# Editing a nanobody against the UPF0102 protein HRbin29_01455

The site on this bacterial protein poses a problem of mixed chemistry. A helical face and a neighboring loop and strand place nonpolar side chains among arginines, glutamates and a histidine. A binder has to cover the greasy parts while accommodating the polar groups between them.

Target sequence, possibly a single domain: MVTGRQRLGAFAERVARHFLEARGYRFIEANVRLSPGEIDLVMRDGDEVVAVEVRARRDAEGAAAESVGRRKLQRLWRCAAAYAEARGVPLERMRVELVAVELSARGRVERVEHFTALEIPDEDPAAW

Starting nanobody: EVQLVESGGGLVQAGGSLRLSCVASGITIKGSYMAWYRQPPGNERDWVATIDGDKLYYADSVKGRFTVSRDNAKNTLYLQMNSLEPEDTATYYCWDLYDDIWGQGTLVTVSS

Predicted complex (target, then binder):
């Protein structure tokens, strides 16, 4: 049973939450399980509801640059659309973002990268 | 061990000013990502102000009245609070990104 990855993920989620709060976001809920998958954090930014994917990497030198591939972005938006439907949020009020938390070998935060307002895929997420 | 210690809270009349200090040990605050939060009596902790390297961010409710800054030589984060209002009454906390830790808080009470 691998517990180290779970502890790393939980720490990174807490860091990401506090980081976003310190940028004016407000916390709604965490670890939301939906039919298409899970959302790590759901935050509010003004009138908008933000589905946040959290990534953690230990020993992060050279691994800090994150990109979001098309398939991952589609999955994130499917989750965001399911969330919007389940909570009565208009889809046009939803955003998808990513927070990458880089940790030193000792487990201290070295850097946080925040990818804001990731584009909705060409295909309509609700049609999936 | 990383510690954050807030001080400078107290009782002040509306319209007054206070400067809060957060002394850090075990980390270097130069270039850091740090923030002030506050918890009003009976309410949740709310974000107040952030310093991220040279960038400053403020909650709408405190813009123009509060200023966050740091003194690298003293390893201290400051919150200058001017034109205080009764709604600013809260315990104020300093937060540090690198270890995701909070200080113990310092109470600010603004009387009308």

Numbering runs sequentially along each chain and follows no antibody scheme. All structures here are models, and every effect on binding is predicted from them rather than measured. Each trial edits the template, meaning the best design so far.

## Trial 1: Asp100Met

Asp100Met, in the binder's CDR3, ranks far worse. The aspartate lies against the target's Phe11 and Val15 and hydrogen-bonds to its His18, whereas the variant has no reliable placement. Methionine could suit the nonpolar neighbors but is a poor partner for histidine, which may be part of the cost.

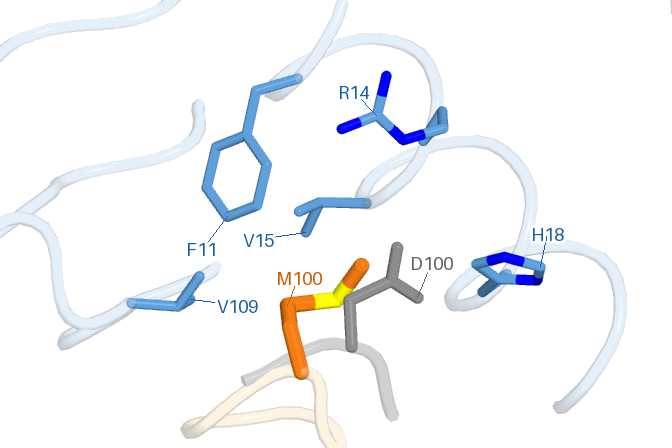
Asp100Met near target Phe11, Val15 and His18, with the old side chain gray, the new one orange and target residues blue. Dashes in these pictures mark polar contacts in a single prediction; the text follows the consensus of the predictions, so the two can differ.

## Trial 2: Tyr33Ser

With Tyr33Ser in CDR1, the modelled interface deteriorates sharply and no dependable pose remains. The tyrosine covers the target's Phe19, Ala22 and Arg23, with hydrogen bonds to Arg23 and the Phe19 backbone. Serine keeps a hydroxyl but is probably too short to reach across this surface.

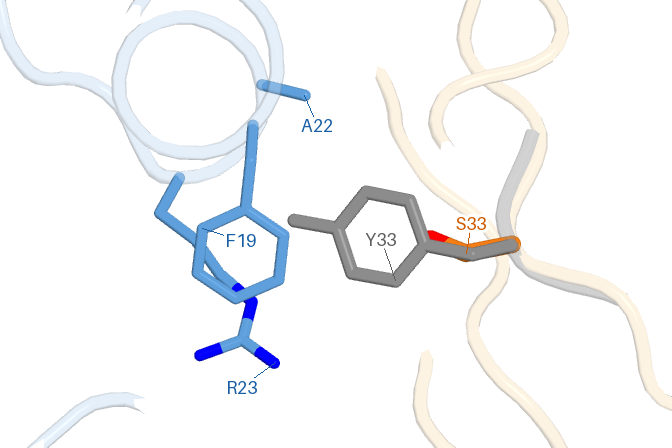
Tyr33Ser overlaid on the template's pose, beside target Phe19, Ala22 and Arg23.

## Trial 3: Asp52Asn

Asp52Asn, in CDR2, comes out far behind in the prediction, leaving the binder's position uncertain. The aspartate forms a salt bridge with the target's Arg23. Asparagine has nearly the same shape without the charge, so the starting pose appears to depend on that attraction.

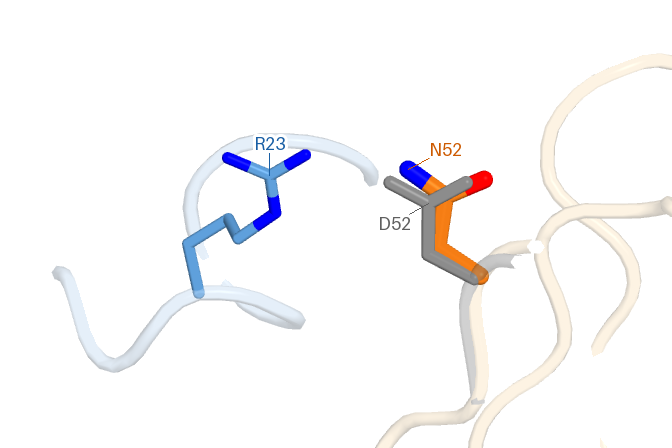
Asp52Asn overlaid on the template's pose, beside target Arg23.

## Trial 4: Tyr33Met

Tyr33Met is computed to be strongly unfavorable and yields no trustworthy complex. Methionine offers more nonpolar bulk than serine, but lacks both the flat ring and the hydroxyl that tyrosine presents to the target's Phe19, Ala22 and Arg23. A flexible hydrophobic chain seems insufficient here.

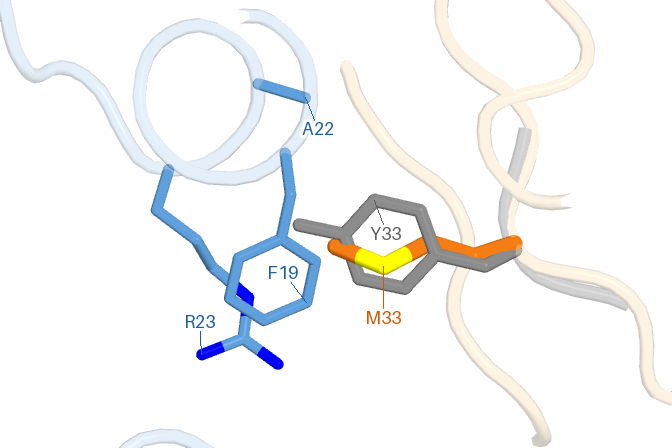
Tyr33Met overlaid on the template's pose, with target Phe19, Ala22 and Arg23.

## Trial 5: Asp100Tyr

Asp100Tyr ranks better and becomes the template. Tyrosine keeps the aspartate's contacts with the target's Phe11 and Val15, preserves the hydrogen bond to His18, and also reaches Arg14. A broad ring with a polar tip plausibly matches this mixed patch in a way methionine cannot.

Elsewhere, binder Tyr37 gains packing against target His18 and a hydrogen bond to Glu21, and binder Leu97 meets target Val109. Binder Trp47 loses its hydrogen bond to the target's Ala22 backbone. The gain may therefore be spread across the interface.

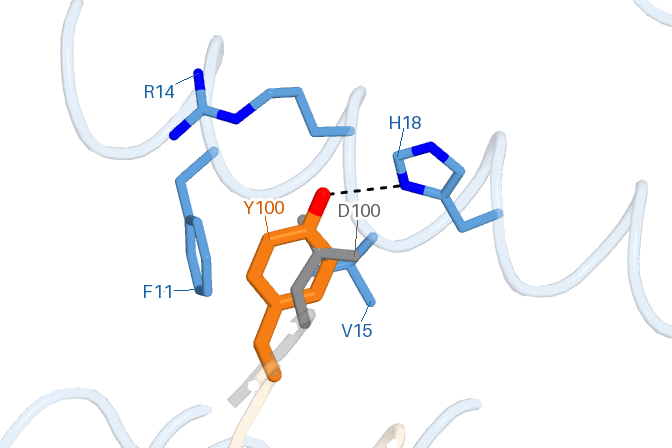
Asp100Tyr among target Phe11, Arg14, Val15 and His18.

## Trial 6: Trp95Leu

Trp95Leu, in CDR3, ranks much worse, and the model cannot settle on a pose. The tryptophan rests against the target's His18. Leucine is smaller and not aromatic, so it probably leaves the histidine poorly covered, and it may also give the binder's own loop less support.

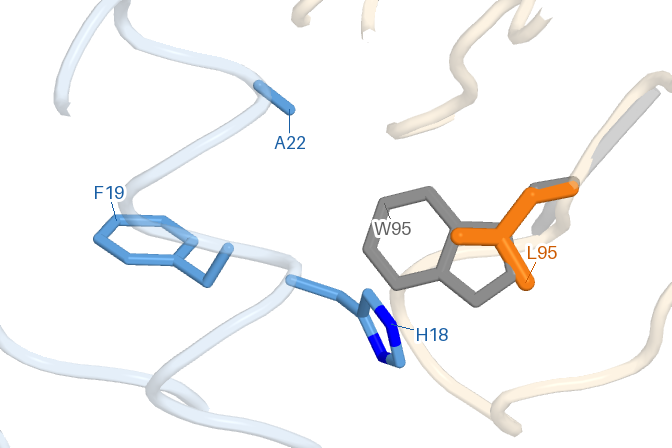
Trp95Leu overlaid on the template's pose, near target His18, Phe19 and Ala22.

## Trial 7: Tyr33Phe

The modelled interface improves with Tyr33Phe, which is carried forward. Phenylalanine still covers the target's Phe19, Ala22 and Arg23, although the hydrogen bond to the Phe19 backbone goes, as does a contact between binder Tyr98 and target Glu110.

Read alongside serine and methionine, this suggests that the ring is what position 33 needs. The contacts alone do not explain the gain, though the hydroxyl may cost more to strip of water than its hydrogen bond repays.

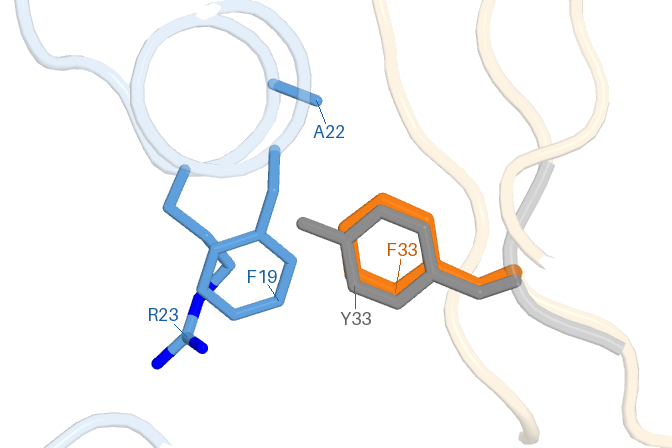
Tyr33Phe against target Phe19, Ala22 and Arg23.

## Trial 8: Phe33Tyr + Leu97Phe

Phe33Tyr + Leu97Phe falls far behind in the prediction, with no credible binding pose. In the template, binder Phe33 and Leu97 share the target's Phe19, and the leucine also touches Val112. Tyrosine at 33 supported a pose earlier, so crowding by the larger residue at 97 is a reasonable suspicion, but the pair does not isolate it.

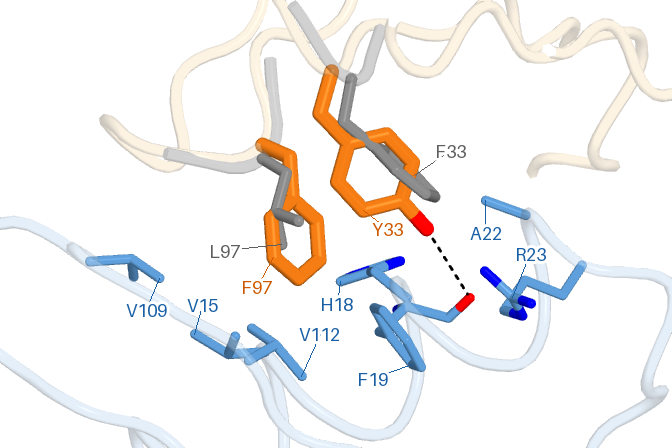
Phe33Tyr + Leu97Phe with target residues including Phe19, Ala22, Arg23 and Val112.

## Trial 9: Tyr57Leu

Tyr57Leu, in CDR2, ranks about level with the template and is not kept. Leucine lies against the target's Arg23 as tyrosine does, while binder Thr50 loses its packing against target Ala22. This contact does not seem to require an aromatic ring.

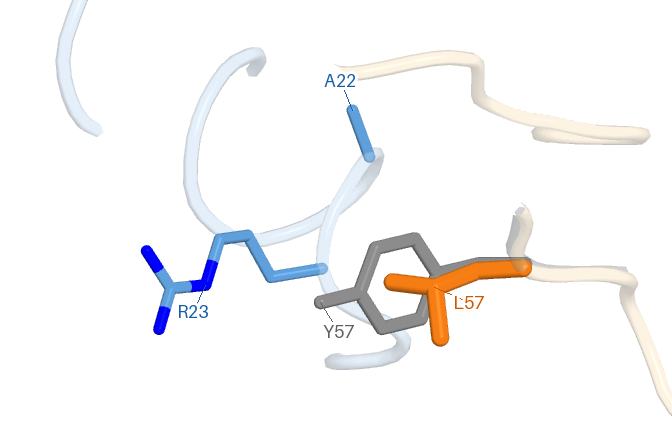
Tyr57Leu beside target Ala22 and Arg23.

## Trial 10: Tyr98Trp

For Tyr98Trp, in CDR3, the prediction is strongly unfavorable and gives no reliable arrangement of the two proteins. The tyrosine sits against the target's Val109, and their backbones share a hydrogen bond. Tryptophan's larger ring system may not fit while the main chains stay that close.

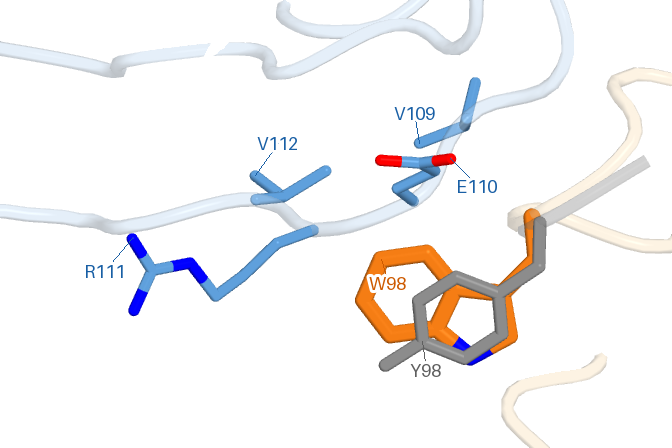
Tyr98Trp overlaid on the template's pose, along target Val109, Glu110, Arg111 and Val112.

## Trial 11: Phe33Met + Thr50Tyr

Phe33Met + Thr50Tyr ranks far worse, and the pose becomes uncertain. The pair removes the ring covering the target's Phe19, Ala22 and Arg23. It also puts a bulky residue in CDR2 where a small threonine touches Ala22 and hydrogen-bonds to its backbone. Methionine at 33 was already costly alone, so little can be concluded about tyrosine at 50.

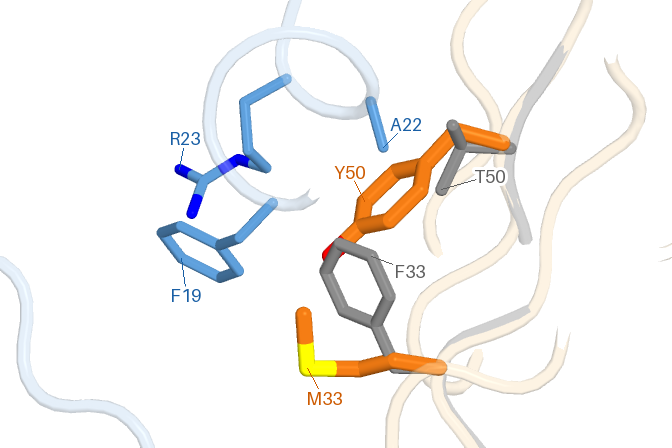
Phe33Met + Thr50Tyr overlaid on the template's pose, near target Phe19, Ala22 and Arg23.

## Trial 12: Thr50Asp

Thr50Asp makes the modelled interface deteriorate greatly, and the binder adopts a different pose. Threonine's contacts with the target's Ala22 give way to an aspartate that touches Phe11 and forms a salt bridge with Arg14. A carboxylate cannot donate a hydrogen bond to a backbone carbonyl, which may be why it leaves the original site. A new salt bridge does not by itself signal a better design.

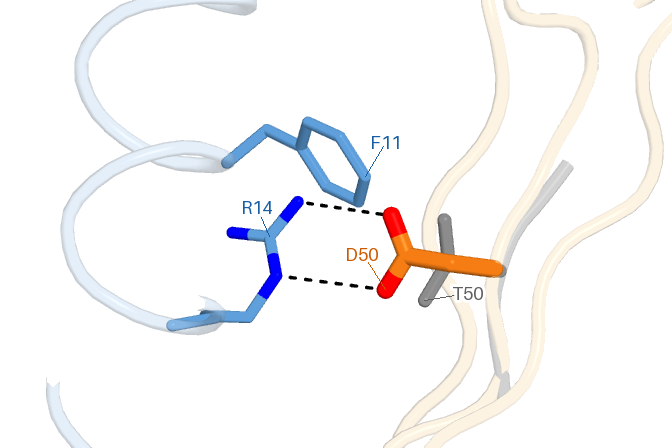
Thr50Asp with target Phe11 and Arg14, the earlier binder superimposed on the variant's pose.

## Trial 13: Tyr98Phe + Asp99Pro

Tyr98Phe + Asp99Pro comes out ahead in the prediction, and both CDR3 edits enter the template. Phenylalanine extends position 98's contact from the target's Val109 along Glu110, Arg111 and Val112. Proline trades the aspartate's salt bridge with target Arg108 for packing against it, and the backbone hydrogen bond to Val109 moves from binder position 98 to 99.

Binder Tyr100 gains target Val109 and loses Arg14, while binder Tyr57 leaves target Arg23. Proline may stiffen the loop in a shape that lays the ring along the strand, but neither edit can be credited separately.

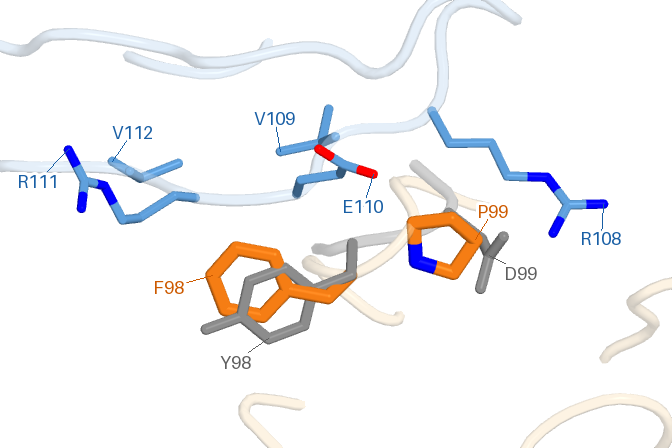
Tyr98Phe + Asp99Pro along target Arg108, Val109, Glu110, Arg111 and Val112.

## Trial 14: Thr50Leu + Phe98Glu

Thr50Leu + Phe98Glu is computed to be highly unfavorable, with no convincing pose. Leucine lacks threonine's hydroxyl for bonding to the target's Ala22 backbone. Glutamate replaces the ring along target Val109 to Val112 with a charge near valines and Glu110. Either change could account for the loss.

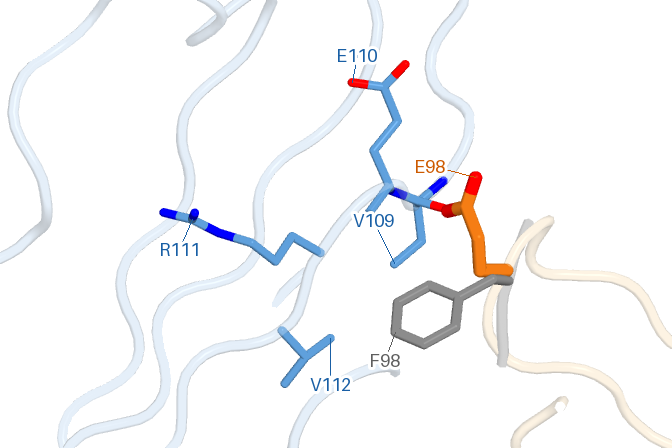
The Phe98Glu edit overlaid on the template's pose, along target Val109, Glu110, Arg111 and Val112.

## Trial 15: Leu97Arg

Leu97Arg ranks far below the template, and the binder cannot be placed with confidence. The leucine nestles against the target's Phe19 and Val112. Arginine would bring a long, charged side chain into that nonpolar recess, probably at a cost in both fit and lost hydration.

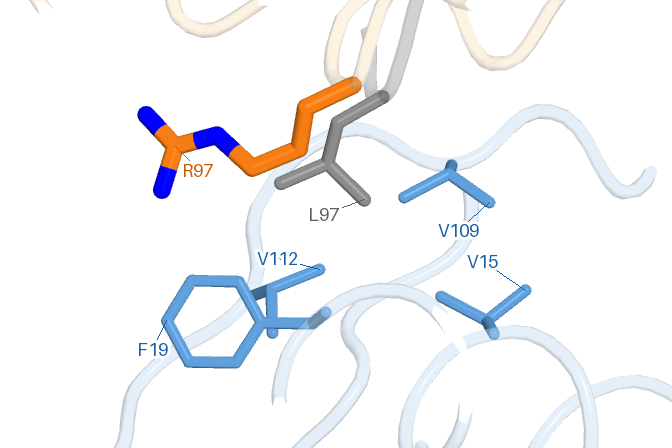
Leu97Arg among target Val15, Phe19, Val109 and Val112.

## Trial 16: Tyr100Asp

Tyr100Asp, which restores the starting residue, ranks worse. Aspartate still touches the target's Phe11, Val15 and Val109 but lacks tyrosine's hydrogen bond to His18, and binder Trp95 picks up target Phe19. The result supports the preference for tyrosine. Since a pose survives here without the hydrogen bond, loss of that bond may not fully explain methionine's result in trial 1.

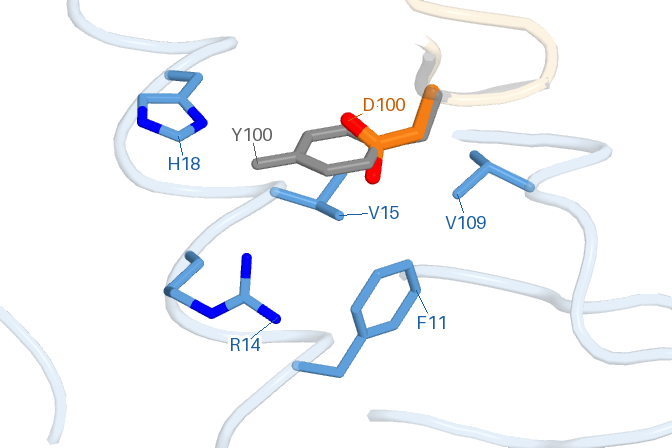
Tyr100Asp near target Phe11, Arg14, Val15, His18 and Val109.

## The resulting design

The best design is the template from trial 13, carrying Tyr33Phe + Tyr98Phe + Asp99Pro + Asp100Tyr. It ranks far better than the start, and its interface is predicted with confidence.

Final nanobody: EVQLVESGGGLVQAGGSLRLSCVASGITIKGSFMAWYRQPPGNERDWVATIDGDKLYYADSVKGRFTVSRDNAKNTLYLQMNSLEPEDTATYYCWDLFPYIWGQGTLVTVSS

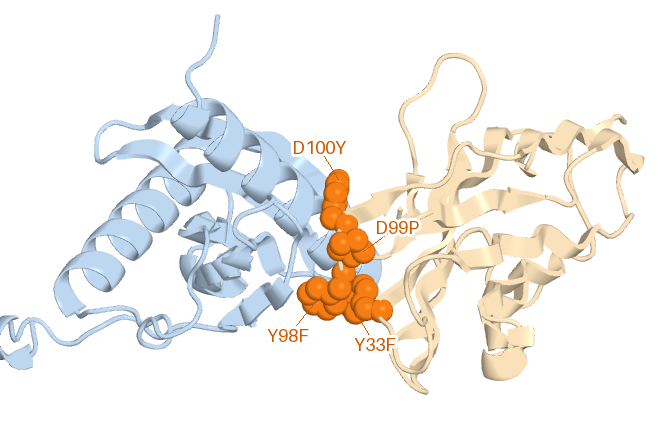
The whole final complex, with the target pale blue, the binder pale orange and side chains that differ from the start as orange spheres.

## What this target wants from a binder

The predictions favor aromatic cover of the helical face. That means binder Phe33 over target Phe19, Ala22 and Arg23, binder Trp95 against target His18, and binder Tyr100 spanning target Phe11 and Val15 while hydrogen-bonding to His18. Framework residues Tyr37, Trp47 and Trp102 add contacts, and binder Glu44 pairs with target Arg17, though none of these was varied.

Toward the target's loop and strand, the predictions favor a compact, nonpolar leucine at binder position 97, followed by phenylalanine and proline together at 98 and 99. Position 50 does best with a small threonine that bonds to the target's Ala22 backbone, while position 57 accepts leucine or tyrosine. The charge of binder Asp52 appears important in the starting pose, although its salt bridge is absent from the final model.

The models argue against removing the rings at binder positions 33, 95 or 100, enlarging 98 to tryptophan, or placing aspartate at 50 or arginine at 97. Across this site, they favor well-fitted packing with selected hydrogen bonds over simply adding bulk or charge.